A nanobody against an IS200-like transposase domain, edit by edit

The surface this nanobody covers is a patchwork of helix, strand and loop, where charged side chains lie among aromatic and aliphatic ones. It belongs to a transposase IS200-like domain-containing protein from Cytophagales, and it joins the middle of that chain to a stretch near the C-terminus.

Target sequence: MNSHEFKKVFHKRNLPHLQPLGGTFFVTYNLANAIPKRILDKWKLEFELQKKAILDNSENVKEDLDKLHKRNFLERDKYLDARRNDSHCEINGELAQIVVDSINFWDGKKIDLICYCLMSNHVHLVFRLLDKTETDTPKYLEDIMHSIKQFSAKKCNAILNRKGDFWQHESYDRLIRNDEEQFRIILYVLNNPVKAGLCKHPFGWKWTYLQERFKIIML

Starting nanobody: QVQLVESGGGLVQPGGSLRLSCAASGFTVRDYAMIWVRQAPGKGPEWIAYIYKSRSYYRDDSTKGRFTISRDNAKNTLYLQMTSLKPEDTALYYCARDKGGNSPNAYRGPGTQVTVSS

The predicted pose of the binder on its target:
Amino acid sequence: MNSHEFKKVFHKRNLPHLQPLGGTFFVTYNLANAIPKRILDKWKLEFELQKKAILDNSENVKEDLDKLHKRNFLERDKYLDARRNDSHCEINGELAQIVVDSINFWDGKKIDLICYCLMSNHVHLVFRLLDKTETDTPKYLEDIMHSIKQFSAKKCNAILNRKGDFWQHESYDRLIRNDEEQFRIILYVLNNPVKAGLCKHPFGWKWTYLQERFKIIML
Amino acid sequence: QVQLVESGGGLVQPGGSLRLSCAASGFTVRDYAMIWVRQAPGKGPEWIAYIYKSRSYYRDDSTKGRFTISRDNAKNTLYLQMTSLKPEDTALYYCARDKGGNSPNAYRGPGTQVTVSS
């Protein structure tokens, strides 16, 4: 199924719906030094300035903050996709399997894993938090991501015979707010390897996963 | 070789009950996420229930409170208990194994027909 056919099928109304508690999150994390610290610091400063302008001047603060957050993500993701080779390795082979294992460890325990794809220098990940209330969500998400990153960093560094940070410390995360947004984000994740020329169809990339509830309905 | 074989379907009157079974071989049901799916004639597939480890999820609309997913790890078998059946529940019901990560081995059984008719 090409990406155009994939989009048409995905509009069928049998898709799994968002769960109201715990929240569903889109997370992106990348290799250390894939984005230079100077650029990260510049983006943080620009983000804070634009946020202040929105808070001070916007007619629709909530909507404009959402647009700012999305633009910040797209700028980061576009930079990572440019493959500047500033990072210490490529996520593939044994390293990719370790990353997948770190994610799968939590599936059915603390998360309901929906989809992921592994790119050469970053990971896109979508999951729903289990056993959480909205008030506890930021700390719970942080703990899960810390576990995933720490486990994979330790094992991957051992294979590479290196020391130091494997992942950038800060991750991007976003609460998915409705079914339409969930659909768009899943499609974005599945199409990442296609846009990068790693495969011709979303399910042709070895390091792409979509949970069967979604995959059965979409095929 | 992985196989899934469903049974327990048939003709039943509205308000009746059925228990569907999905016998698995070539893998341990306990180790995978498992799903029940139905497909009515002329309609797309519809997920019904999903079980992984200690957790179960249900489609929270037309089947709310009437269907229960379970498994028997000793028999390596997945179940769907259906009660208060309605004509709109008429469909081919099949089970599927969710693959882990990058496997192309998402497996589905051939299904068992459930027909609810007065």

All structures and binding effects here are computed predictions, not laboratory measurements. Residues are numbered sequentially along each chain, rather than by an antibody scheme. Each variant is built on and compared with the reference, the best design so far, beginning with the starting nanobody.

1. Problem: What does R55Y, in the binder's CDR2 loop, do? Solution: Predicted affinity stays about level, and the edit is not kept. Arginine hydrogen-bonds to the backbone of target K109 and rests against L130. Tyrosine gives up that bond but keeps L130 and adds G108, while binder Y57 gains contact with target R213. The new packing may offset the lost bond.

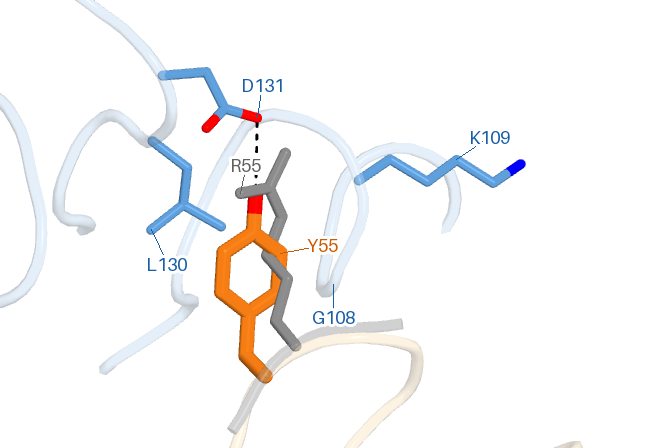
R55Y near target G108, K109, L130 and D131, with the old side chain in gray, the new one in orange and target residues in blue. Here and below, any dashes link polar atoms that lie close in one sampled model; some don't hold up in repeat predictions, and the text doesn't count them.

2. Problem: What happens when Y57F removes a hydroxyl from CDR2? Solution: Computed binding goes up, and this variant becomes the reference. Tyrosine only grazes target D112, R128 and L130, whereas phenylalanine settles against R128 and L130. The less polar ring plausibly fits their hydrocarbon portions better in this setting, although binder R59 loses its hydrogen bond to the backbone of target N14.

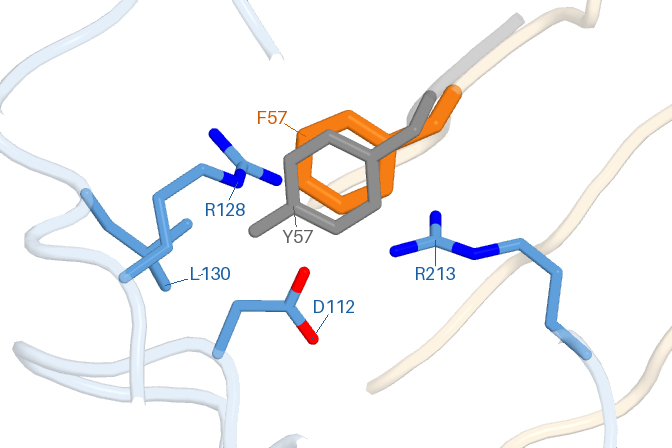
Y57F beside target D112, R128, L130 and R213.

3. Problem: How does K53N+D98L, spanning CDR2 and CDR3, fare? Solution: It is a far poorer predicted binder and is set aside. In the reference, binder K53 hydrogen-bonds to the backbone of target D107, and binder D98 to target Y209 and the backbone of E212. Leucine's side chain cannot form such bonds. The variant cannot be placed reliably on the target, however, and either edit could be responsible.

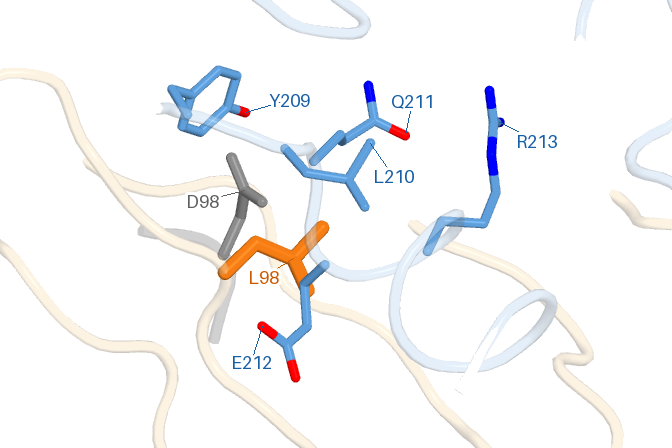
D98L overlaid on the reference pose, with target Y209 through R213.

4. Problem: What comes of editing two CDR2 neighbours with Y52K+K53T? Solution: Predicted affinity is higher, and both edits are carried forward. Like the tyrosine, binder K52 lies against target D107 and G108, but it adds salt bridges to D107 and D112 and a hydrogen bond to the L113 backbone. Binder T53 bonds to the backbone of target G108 instead of D107, and no longer puts a positive charge beside target K109. Moving the lysine toward acidic partners makes chemical sense, though the credit belongs to the pair.

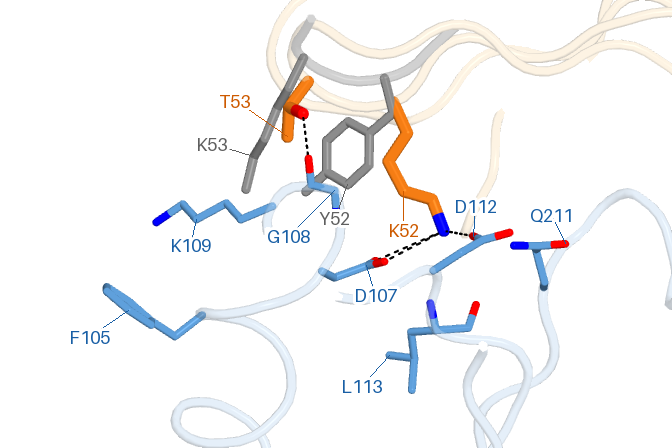
Y52K+K53T among target D107, G108, K109, D112 and L113.

5. Problem: What if T53K+D98S returns lysine to CDR2 and puts serine in CDR3? Solution: Computed binding goes down sharply, so the reference stands. The edits replace binder T53, bonded to the target G108 backbone, and binder D98, bonded to target Y209 and E212. Serine may be too short to bridge those two, and lysine may repel target K109, but there is no trustworthy pose to check either idea against.

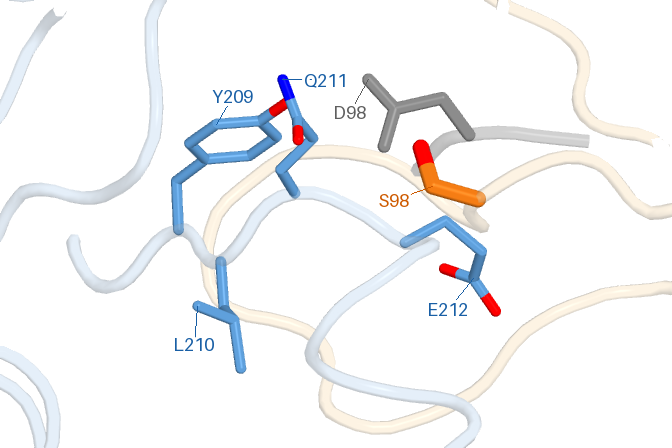
D98S overlaid on the reference pose, with target Y209 through E212.

6. Problem: How does T53G+G101K, adding a glycine to CDR2 and taking one from CDR3, compare? Solution: Predicted binding is essentially unchanged, and the pair is not adopted. Position 53 lets go of target G108. Position 101 loses its backbone hydrogen bond to target K215, and the lysine merely brushes target D101. Binder N102 and P104 also lose contacts, but gains elsewhere, including a salt bridge from binder R108 to target E212, may compensate.

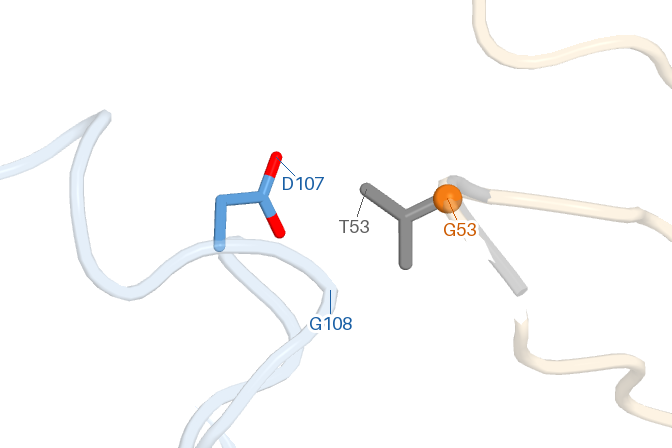
T53G next to target D107 and G108.

7. Problem: What follows when R55Y+D98L removes a charge from both CDR2 and CDR3? Solution: The pair is expected to hurt badly and is dropped. Binder R55 in this reference bonds to the backbones of target G108 and K109 and forms a salt bridge with D131, while binder D98 holds target Y209 and E212. No dependable pose emerges for the variant. Since R55Y is tolerated in variant 1, suspicion falls on D98L, although the background differs.

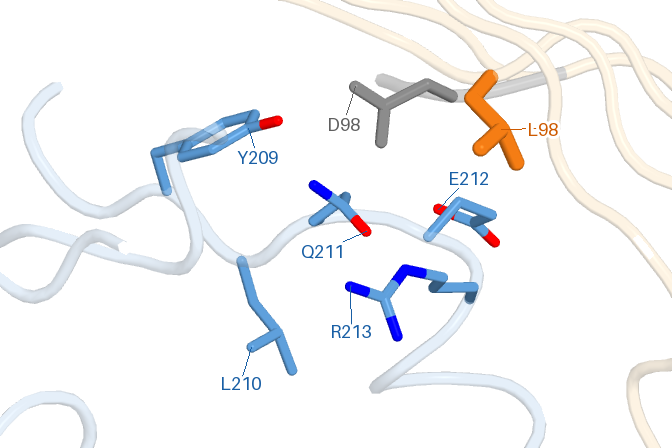
D98L with target Y209 through R213.

8. Problem: Do the smaller side chains of T53G+N102S, in CDR2 and CDR3, matter? Solution: Computed binding hardly moves, and the reference is retained. Glycine has no lasting contact with target G108. Binder N102 leans on target F203 and bonds to its backbone, whereas serine only skims F203 and K215. Neither original hydrogen bond appears essential.

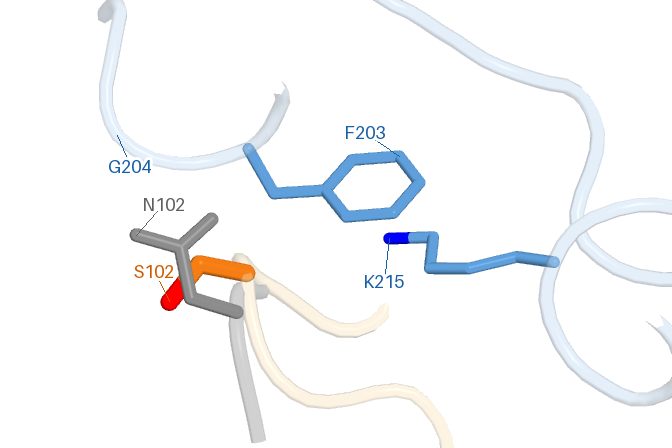
N102S near target F203, G204 and K215.

9. Problem: What is the effect of R55M, an uncharged chain in CDR2? Solution: Predicted affinity is about the same, so arginine stays. Methionine keeps the packing against target L130 but loses the D131 salt bridge and both backbone bonds. Elsewhere some hydrogen bonds disappear, and binder F57 meets target R213. Arginine, tyrosine and methionine all reach L130, suggesting that packing matters more than charge here.

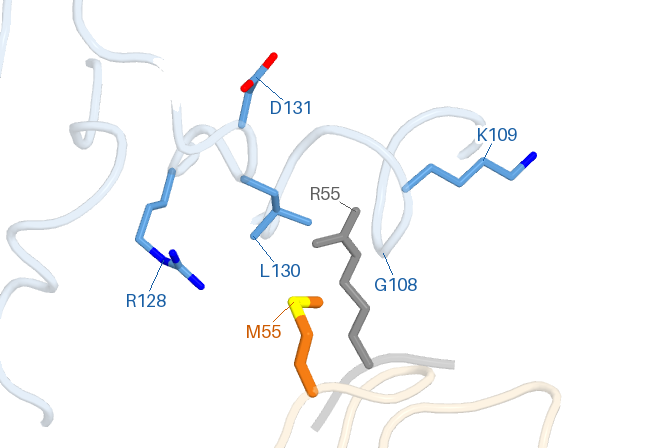
R55M among target G108, K109, R128, L130 and D131.

10. Problem: What does the CDR2 edit T53G do alone? Solution: It makes no clear difference to computed binding, and the reference holds. Threonine's packing and hydrogen bond at target G108 dwindle to a faint touch. Binder framework residues P45 and W47 pick up target I217, while binder Y50 and P104 lose target Q211 and L219, respectively. The threonine side chain looks dispensable.

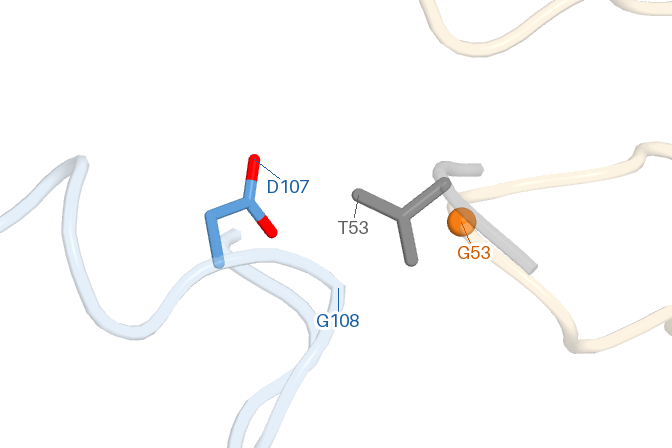
T53G beside target D107 and G108.

11. Problem: How does an aromatic ring in CDR1, I35Y, perform? Solution: The variant is a comparable predicted binder and is not taken forward. Isoleucine sits against target E212 and R213. Tyrosine sits against Q211 and E212 and hydrogen-bonds to the E212 backbone, but binder D98 loses its own bond to that backbone. One interaction seems simply to replace another.

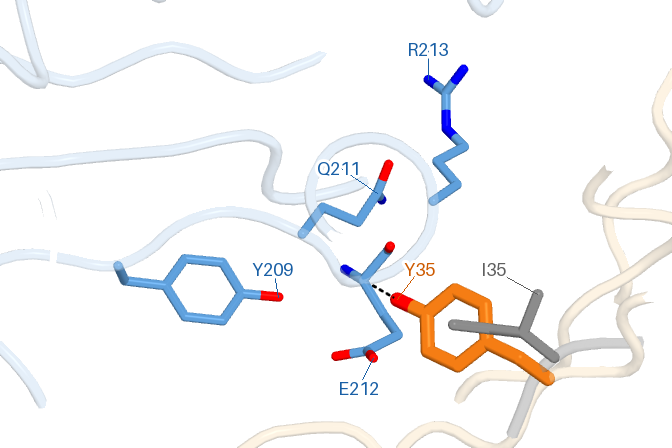
I35Y with target Y209, Q211, E212 and R213.

12. Problem: What happens when Y58S takes a ring out of CDR2? Solution: Predicted affinity holds steady, and tyrosine remains. It makes only glancing contact with target Q19, and serine has no consistent partner, as suits a position on the rim. Binder P45 loses a backbone hydrogen bond to target N14 at no evident cost.

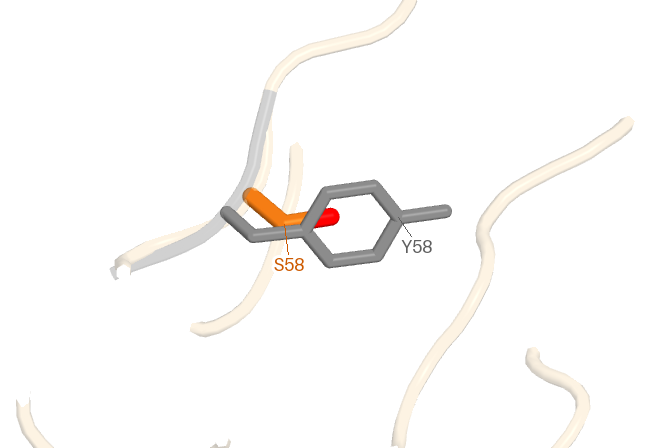
Y58S, with no target residue near enough to draw.

13. Problem: What does the CDR2 combination T53G+F57Y do? Solution: It is expected to help, and it becomes the reference. Glycine scarcely reaches target G108, and the ring at 57 trades target R128 and L130 for R213. Binder Y50 and R55 lose hydrogen bonds to target D112 and K109, respectively. T53G alone is neutral, which points to the tyrosine, yet phenylalanine is preferred in variant 2. The better ring probably depends on its CDR2 neighbours, in a way the contacts do not fully explain.

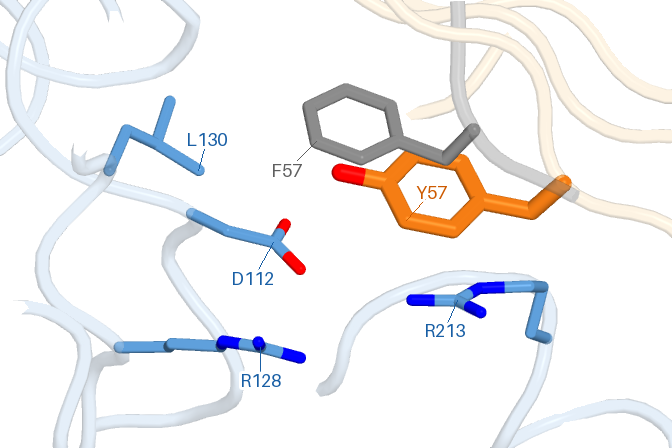
F57Y beside target D112, R128, L130 and R213.

14. Problem: What if I35R brings a positive charge into CDR1? Solution: Predicted affinity is far lower, and isoleucine is kept. It nestles against target E212 and R213, while the arginine variant finds no reliable placement. Bulk alone is an unlikely cause, since tyrosine is tolerated. A cation confined beside target R213 may cost more than pairing with E212 could repay.

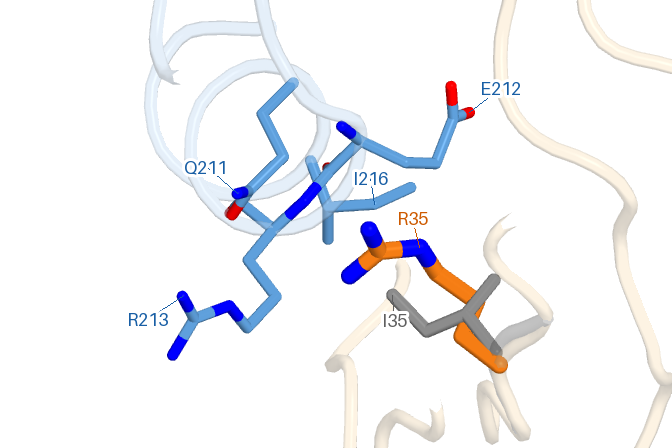
I35R overlaid on the reference pose, with target Q211, E212, R213 and I216.

15. Problem: How does G53S+D98G, in CDR2 and CDR3, turn out? Solution: Computed binding goes down steeply, and neither edit is kept. Serine finds no stable partner where glycine grazed target G108. Binder G98 loses the aspartate's hydrogen bonds and only brushes target E212 and I216. The nanobody shifts, making some new contacts but losing the packing of its I35, V37 and K52 on target E212, I216 and D107, respectively. This suggests that D98 helps set the whole pose.

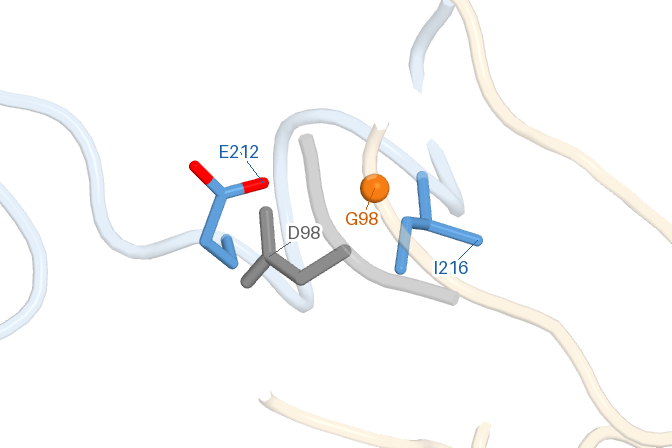
D98G near target E212 and I216, with the reference binder overlaid on the variant's pose.

16. Problem: What do two serines in CDR3, D98S+N102S, produce? Solution: The result is a much poorer predicted binder, and the reference is unchanged. Binder S98 hydrogen-bonds to target E212 but loses Y209, and binder S102 touches target F203 without the backbone bond. The pose moves again, shedding the same packing at binder I35, V37 and K52. N102S is tolerated in variant 8, making D98S the likelier cause.

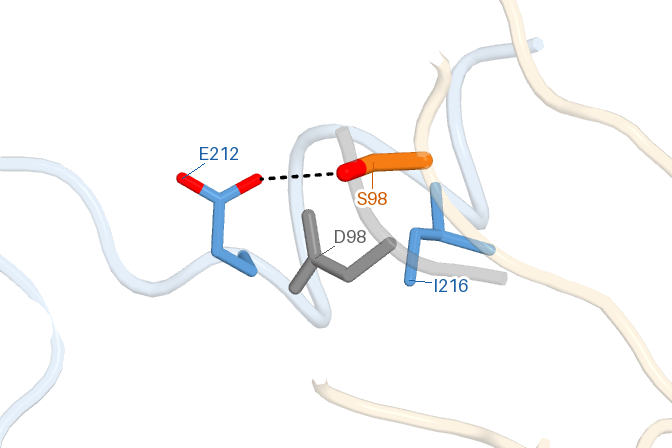
D98S near target E212 and I216, with the reference binder overlaid on the variant's pose.

The best design overall is variant 13, which differs from the start by Y52K+K53G, position 57 having returned to tyrosine. Its predicted binding is far better than the start's, and its interface is modelled with confidence.

Final nanobody: QVQLVESGGGLVQPGGSLRLSCAASGFTVRDYAMIWVRQAPGKGPEWIAYIKGSRSYYRDDSTKGRFTISRDNAKNTLYLQMTSLKPEDTALYYCARDKGGNSPNAYRGPGTQVTVSS

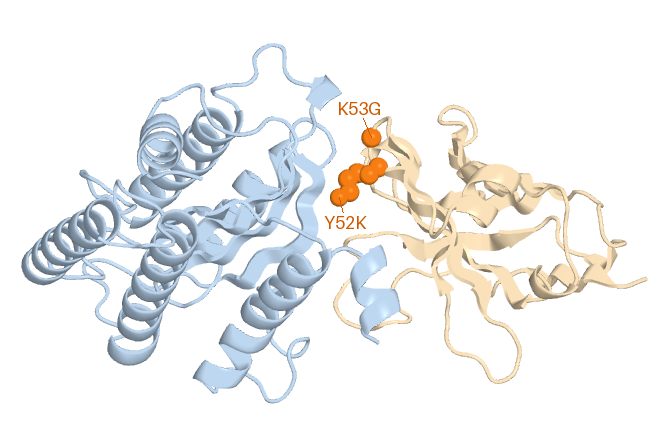
The final complex, with the target in pale blue, the binder in pale orange and side chains that differ from the start as orange spheres.

So what does this target want? The predictions favor aspartate at binder position 98, hydrogen-bonded to target Y209 and the E212 backbone despite the nearby like charge. D98 is never edited alone, but every variant replacing it with leucine, serine or glycine has far lower predicted affinity. They also favor positive charge facing target D107 and D112. Binder K52 pairs with both, accompanied by a small, uncharged residue at 53, and binder K99 also pairs with D107.

Around these polar contacts, binder I35, V37, W47, Y50 and Y57 form a hydrophobic and aromatic cover over target Q211, E212, R213, I216 and I217. The models prefer an uncharged side chain such as isoleucine or tyrosine at 35, accept varied side chains that reach target L130 at 55, and choose between tyrosine and phenylalanine at 57 according to context. Binder positions 58, 101 and 102 appear more forgiving. The changes to avoid, on these predictions, are arginine at 35 and loss of the aspartate at 98.